Biochemist: The target is an ArnR1-like winged helix-turn-helix domain-containing protein from the TACK group: MTVTKKYRERIYIIKDIILTLSEYGQLNQTALFSFCGLNITKHKQILDNLEKNEMIQRIETVDGKRTITIFKVTHKGIDFCNEIIEPFEKLFPRSGRSNVENLE

The starting binder is this nanobody: QVQLQESGGGLVQPGGSLRLSCAASGFTFSLFFTGWVRQAPGEGREWVSAISGSSGRTYYADSVKGRFTIARDNVKNTLYLLMDSLKSDDTAVYYCARILSPASLDSGDYYYWGQGTQVTVSS

Backbone model:
């Protein structure tokens, strides 16, 4: 019996982060979380793990007197999407059998 | 395994037109940031045009704006470059490529696997 909690499978969260960064080039954390539907408390670990494994890059940059944290995609992250996630989705389409709890 | 095959190059006179094609297997053009890179004799590689995977937003180097058009056929998984008003400076080997992101366009950080197709513009 499948649990009826509200989930997006982690592999799809990772895909969304990587492809969103590829689409926009770079994003700060607020923008990335907004575009990918992320919760800071819930998904910070995923971002930290992606950075630790070099799937994304975290960069400090200076704009005048402010320091801004920017996220970028890496070659390793893009390759992971193409070689692992894409074949996985062909076998297990997101709309096929992923359980997403009814939002109501 | 990714395999790319470029075609459509040739010898043309200045002002002429060509259409380049790139057929891909092993990945899907519509999901990734992809485009065309060229290498002229004695020069490094430079990006020419690119198209975003999710949005389909197009990008053009200043040297080709208004003359070149990138297009993608998602059904055939094929990328095109329509080149008009060709100049001698456009002479190069043209490669279709996977590009990391819009930020990578200026850095020259590209993936390409084909042999390229030669475009020669001379009078």
């Amino acid at each position: 019996m499948t649990v009826t909690k509200k989930y997006r499978e982690r592999i799809y969260i990772i895909k969304d982060i990587i492809l969103t960064l590829s689409e926009y080039g770079q994003l700060n954390q607020t923008a990335l979380f907004s575009f990918c539907g992320l919760n800071i408390t819930k998904h910070k670990q995923i971002l930290d793990n992606l950075e630790k494994n070099e799937m994304i890059q975290r960069i400090e940059t200076v704009d005048g007197k402010r320091t801004i944290t920017i996220f970028k995609v890496t070659h390793k992250g893009i390759d992971f999407c193409n070689e692992i996630i894409e074949p996985f989705e062909k076998l297990f389409p997101r709309s096929g059998r992923s359980n997403v709890e009814n939002l109501e | 395994q990714v395999q790319l095959q470029e075609s459509g190059g040739g010898l043309v006179q200045p002002g002429g037109s060509l259409r380049l094609s790139c057929a891909a297997s092993g990945f899907t053009f519509s999901l990734f940031f992809t485009g065309w890179v060229r290498q002229a004799p004695g020069e490094g590689r430079e990006w020419v045009s690119a198209i975003s995977g999710s949005s389909g937003r197009t990008y053009y180097a200043d040297s080709v704006k208004g003359r070149f058009t990138i297009a993608r056929d998602n059904v055939k998984n094929t990328l095109y470059l329509l080149m008009d008003s060709l100049k001698s400076d456009d002479t190069a080997v043209y490669y279709c490529a996977r590009i990391l992101s819009p930020a990578s366009l200026d850095s020259g950080d590209y993936y390409y696997w084909g042999q390229g197709t030669q475009v020669t513009v001379s009078s």

Numbering sequentially along each chain, how does it sit?

Structural biologist: In CDR1, Phe32 rests against target Leu19, Ile78, Cys81 and Asn82. CDR2 serines hydrogen-bond to target Glu23. CDR3 covers target Ser22 to Gly25 and Val73 to His75, while its Arg98 forms a salt bridge with target Asp79. All structures and binding changes here are computed rather than measured.

Biochemist: Is predicted binding up, down or flat after the binder substitutions Leu100→Gly, Pro102→Ser and Tyr111→Ile?

Structural biologist: Down. Leu100 normally covers target Val73, Thr74 and His75, Pro102 meets target Glu23 and Tyr24, and Tyr111 also touches His75. Smaller side chains plausibly sacrifice this packing, though the mutant cannot be placed reliably.

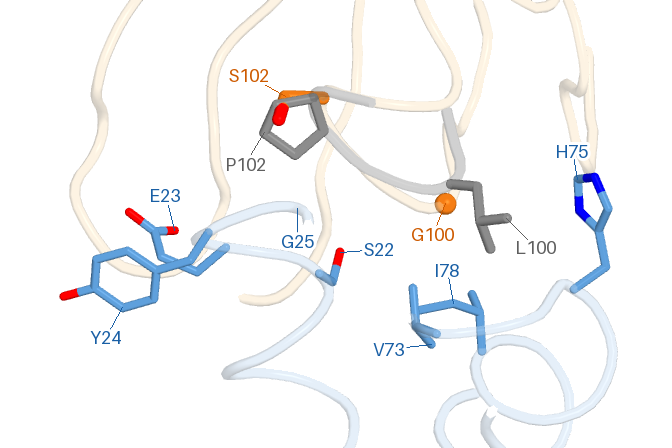
Leu100→Gly and Pro102→Ser overlaid on the parent pose near target Tyr24 and His75, with old side chains gray, new ones orange and target residues blue. Each close-up shows one of several predicted models, with close polar atoms joined by dashes; the text follows the consensus of the predictions, so the two can differ.

Biochemist: Is the Asp109→Leu, Tyr111→Phe mutant predicted to bind more tightly than the parent sequence?

Structural biologist: No, less tightly. Both original residues touch target His75, and Asp109 hydrogen-bonds to it. Leucine's side chain cannot make that bond, which may matter, but the new pose is uncertain.

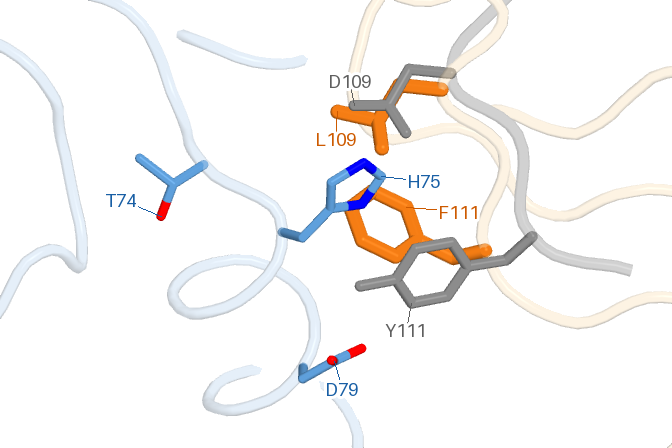
Asp109→Leu and Tyr111→Phe overlaid on the parent pose near target His75.

Biochemist: Are Ser101→Met and Tyr111→Leu expected to increase affinity?

Structural biologist: No, a decrease is expected. Ser101 lies against target Ser22 and Gly25, where methionine may be too long, and leucine removes the aromatic ring beside target His75. No dependable pose tests either idea.

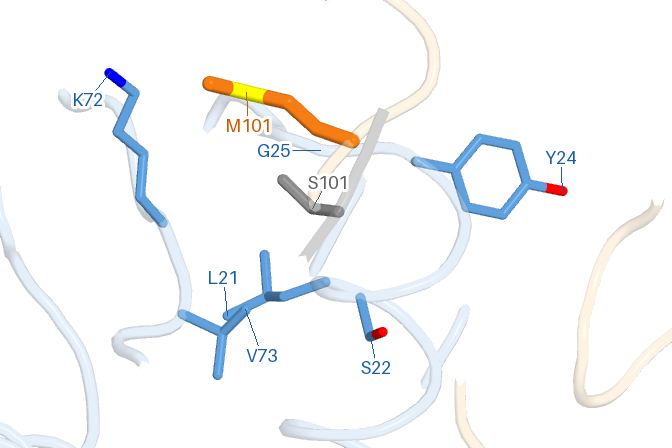
Ser101→Met near target Ser22 and Gly25.

Biochemist: Do Ser52→Glu and Leu100→Ile damage the modelled interface?

Structural biologist: Yes, binding likely suffers. Ser52 hydrogen-bonds to target Glu23, which another glutamate could repel. Isoleucine's earlier branching might also disturb Leu100's packing, though the mutant's placement is unresolved.

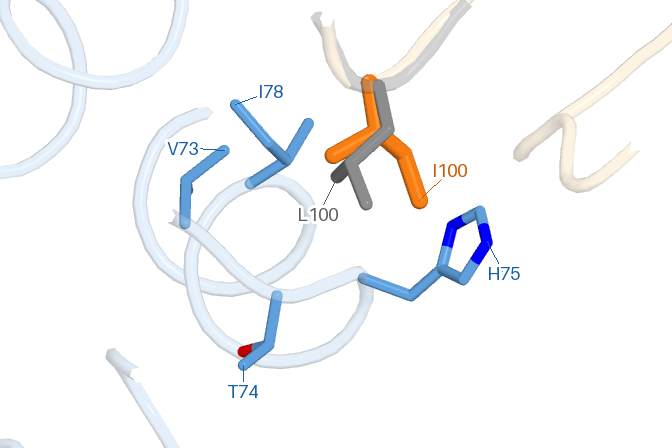
Leu100→Ile overlaid on the parent pose near target Val73, Thr74 and His75.

Biochemist: Which way does predicted binding go with Gly53→Met?

Structural biologist: Down. Gly53 only grazes target Glu23, but sits among the serines that bond to it. No clear pose emerges, so I can only infer that methionine crowds or reshapes this turn.

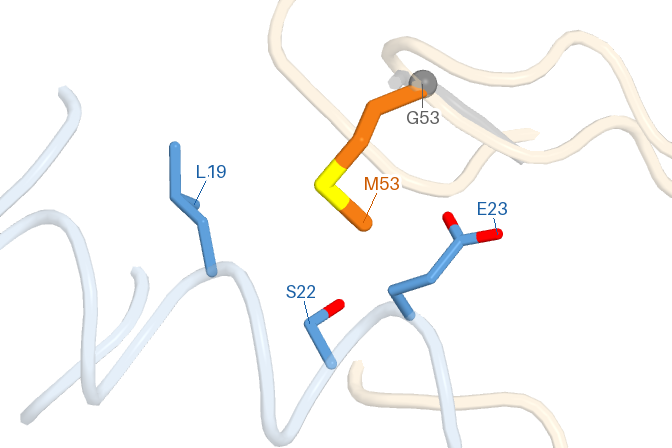
Gly53→Met overlaid on the parent pose near target Glu23.

Biochemist: Do Leu31→Ile, Phe32→Tyr and Pro102→Ile give tighter predicted binding?

Structural biologist: Yes, tighter, and this becomes the parent sequence. Tyr32 keeps the ring's packing and adds hydrogen bonds to target Glu86 and the backbone of Cys81 and Asn82. Ile31 still touches Glu86, while Ile102 keeps target Tyr24 but leaves Glu23. The new hydroxyl is an attractive explanation, although three substitutions arrive together.

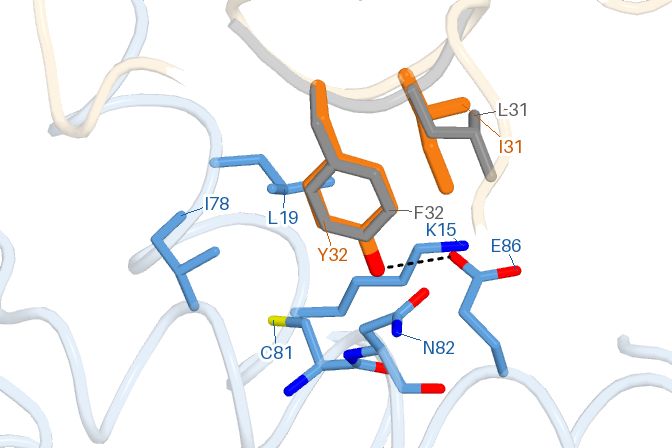
Phe32→Tyr and Leu31→Ile near target Cys81, Asn82 and Glu86.

Biochemist: Should we expect higher affinity from Ile99→Leu and Ala103→Pro?

Structural biologist: Yes, an increase is expected, and both carry forward. The old residues brush target Ser22 and Gly25 respectively, and neither replacement makes steady contact. Elsewhere, Tyr32 gains packing against target Glu86, Ser54 bonds to target Glu23 and Ser101 to target Ser22's backbone, while Tyr111 loses a hydrogen bond to target His75. The benefit may come through loop shape, perhaps with proline restraining CDR3.

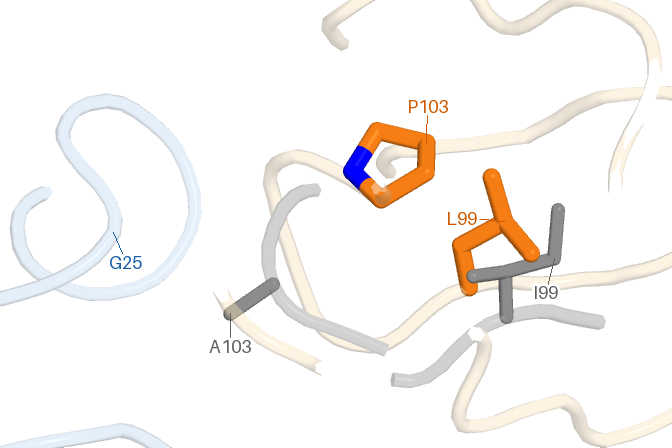
Ala103→Pro and Ile99→Leu with target Gly25.

Biochemist: Would Tyr32→Phe, Thr34→Ser and Ile102→Arg harm the predicted interface?

Structural biologist: No, binding likely holds, and the parent sequence stays. Phe32 keeps the packing without tyrosine's hydrogen bonds, and Ser101 loses its bonds to the target backbone. Arg102 retains target Tyr24 and adds a backbone-to-backbone bond with Ser22. Binder position 34 has no steady contact either way. Gains and losses may cancel.

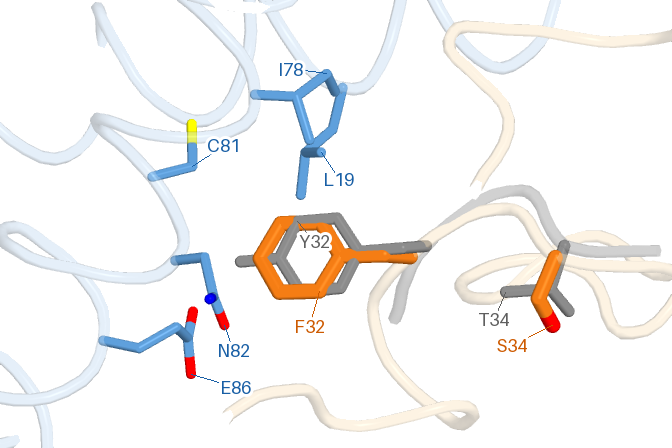
Tyr32→Phe and Thr34→Ser with target Leu19, Asn82 and Glu86.

Biochemist: Up, down or flat for Ile31→Lys with Tyr111→Ser?

Structural biologist: Predicted binding is far down. Ile31 packs against target Glu86 and Tyr111 against target His75. Lysine might seem suited to glutamate, but any attraction apparently fails to offset the lost packing. The mutant has no trustworthy pose.

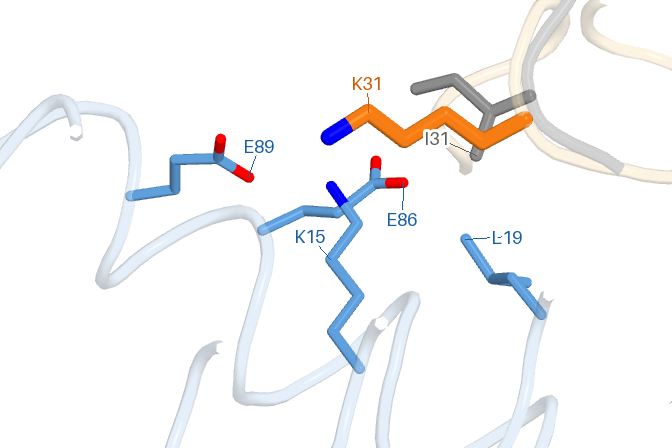
Ile31→Lys overlaid on the parent pose near target Lys15 and Glu86.

Biochemist: Is the Tyr32→Ala, Phe33→Val, Leu105→His mutant modelled as binding more tightly?

Structural biologist: No, much less tightly. Ala32 loses all of tyrosine's contacts, plausibly the main cost. Val33 still meets target Ser22, while His105 trades packing on target Gly25 for a glancing touch of Gln26. Arg98's salt bridge and binder Gly26's bond to target Asn82 also disappear. Leu100 shifts from target Val73 to Ile78, and Ile102 gains a backbone bond to target Ser22.

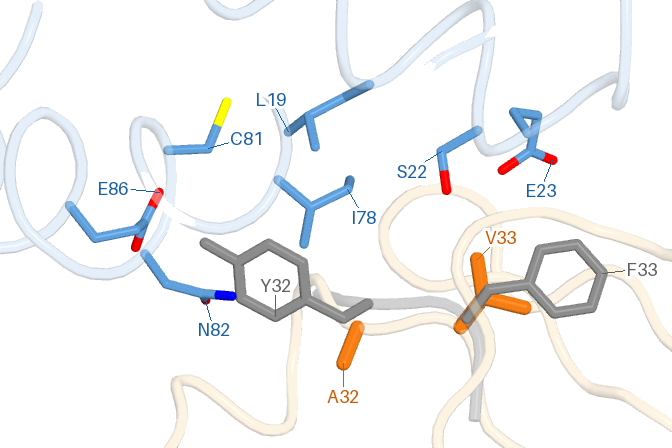
Tyr32→Ala and Phe33→Val near target Leu19, Ser22 and Asn82.

Biochemist: Are Arg98→Trp, Leu100→Tyr and Tyr110→Asn expected to raise affinity?

Structural biologist: No, to lower it. Trp98 touches target Ile78 and Asn82 but forfeits the salt bridge to Asp79. Tyr100 keeps target Ser22 and His75, exchanging Val73 and Thr74 for Ile78. Asn110 loses a faint contact with target His75. Aromatic bulk seems a poor replacement for matched charge and shape.

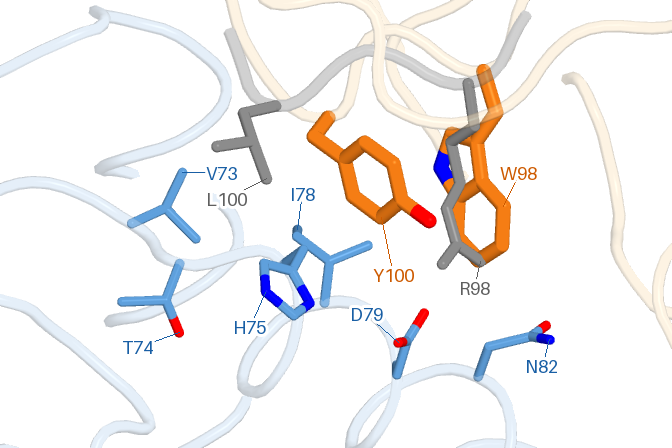
Leu100→Tyr and Arg98→Trp near target His75, Ile78 and Asp79.

Biochemist: Do Ile31→Asn and Gly56→His damage the interface?

Structural biologist: Yes, predicted binding suffers greatly. Polar asparagine may lose Ile31's packing against target Glu86. Gly56 has no stable target contact and the mutant no reliable pose, so contacts cannot explain histidine's part.

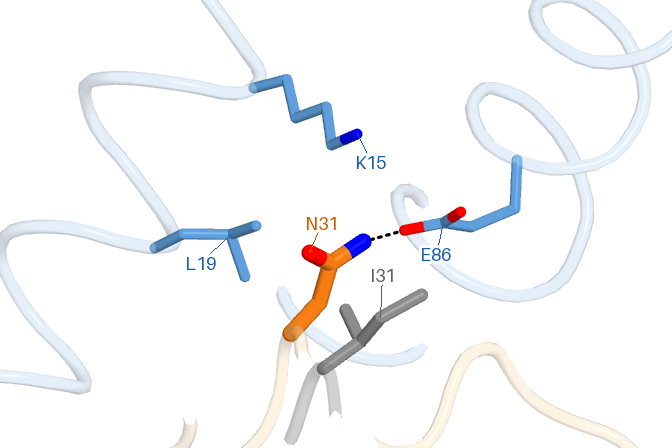
Ile31→Asn near target Lys15, Leu19 and Glu86.

Biochemist: Where does computed binding go with Thr34→Ser alone?

Structural biologist: Up, giving a new parent sequence. Neither residue steadily touches the target, and Ser54 loses its bond to target Glu23, so the contacts don't explain the gain. Removing a methyl group might help neighbouring loops settle. This also hints that Tyr32→Phe and Ile102→Arg together offset its benefit in the earlier mutant.

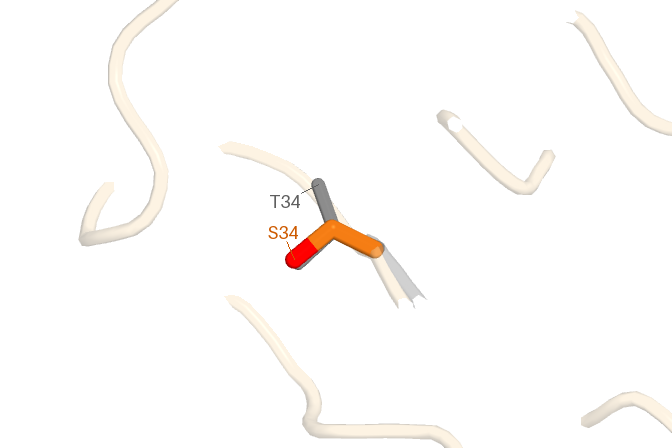
Thr34→Ser, with no target residue close enough to draw.

Biochemist: Does Tyr32→Arg tighten predicted binding?

Structural biologist: No, it loosens it greatly. Tyrosine lays its ring against target Leu19, Ile78 and Cys81 while bonding to Glu86. Flexible, charged arginine probably suits that largely nonpolar patch poorly, even with glutamate nearby, and no convincing pose results.

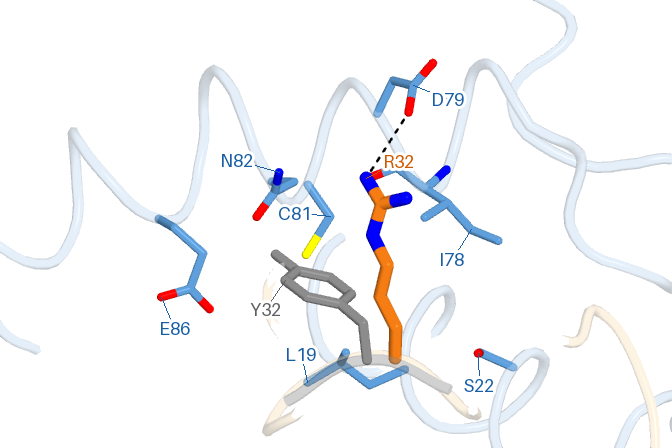
Tyr32→Arg near target Leu19, Ile78 and Glu86.

Biochemist: Is an affinity increase expected from Ser101→Ile?

Structural biologist: No, a large decrease. Ser101 hydrogen-bonds to the backbone of target Ser22 and Gly25. Isoleucine removes the hydroxyl and adds branched bulk where space is probably tight, though its placement is uncertain.

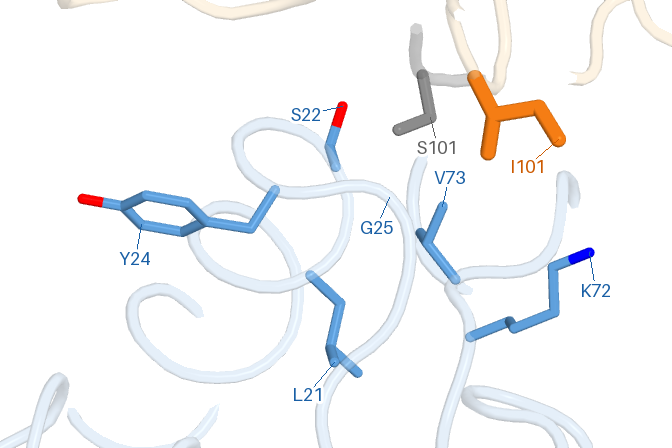
Ser101→Ile overlaid on the parent pose near target Ser22 and Gly25.

Biochemist: Would combining Arg98→Lys, Leu100→Asn and Ser101→Ile hurt the modelled interface?

Structural biologist: Yes, binding likely suffers badly. Lysine may not reproduce Arg98's contacts with target His75, Ile78 and Asp79, and asparagine lacks Leu100's nonpolar surface. But the pose is unresolved and Ser101→Ile is very costly alone, so their shares are unknown.

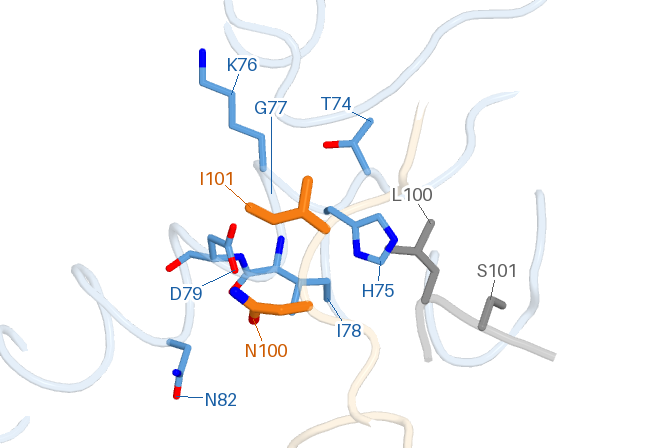
Ser101→Ile and Leu100→Asn overlaid on the parent pose with target Thr74, His75 and Ile78.

Biochemist: Which design is best overall?

Structural biologist: The one carrying Leu31→Ile, Phe32→Tyr, Thr34→Ser, Ile99→Leu, Pro102→Ile and Ala103→Pro: QVQLQESGGGLVQPGGSLRLSCAASGFTFSIYFSGWVRQAPGEGREWVSAISGSSGRTYYADSVKGRFTIARDNVKNTLYLLMDSLKSDDTAVYYCARLLSIPSLDSGDYYYWGQGTQVTVSS

It is predicted to bind far better than the start, with moderate confidence in its interface.

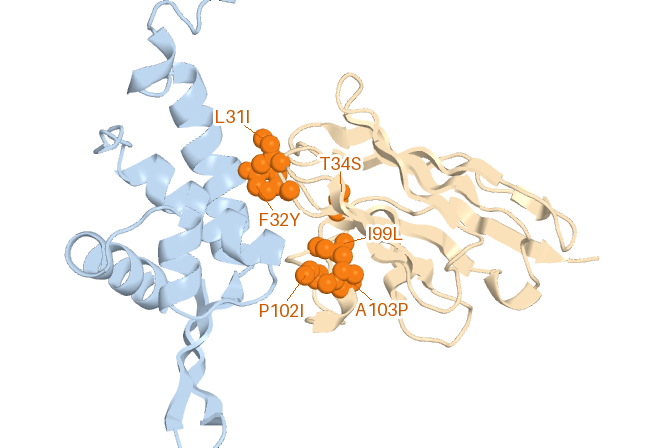
The final complex, with the target pale blue, the binder pale orange and substituted side chains as orange spheres.

Biochemist: What does this target want from a binder?

Structural biologist: The predictions favor an aromatic ring at binder position 32 against target Leu19, Ile78 and Cys81, with tyrosine adding hydrogen bonds. In CDR3, they favor positive Arg98 opposite target Asp79, nonpolar Leu100 across target Val73 to His75, and small, polar Ser101 against the target backbone. Ile31, Ile102 and Tyr111 supply surrounding packing, while Ser52 and Ser55 hold target Glu23. Away from direct contact, they favor Ser34 and the Leu99, Pro103 pair.

They disfavor arginine at binder position 32 and bulk at 53 or 101. Polar replacements at 31, an acid at 52, and replacing Leu100 or Tyr111 also look unfavorable, though that evidence comes only from combined substitutions.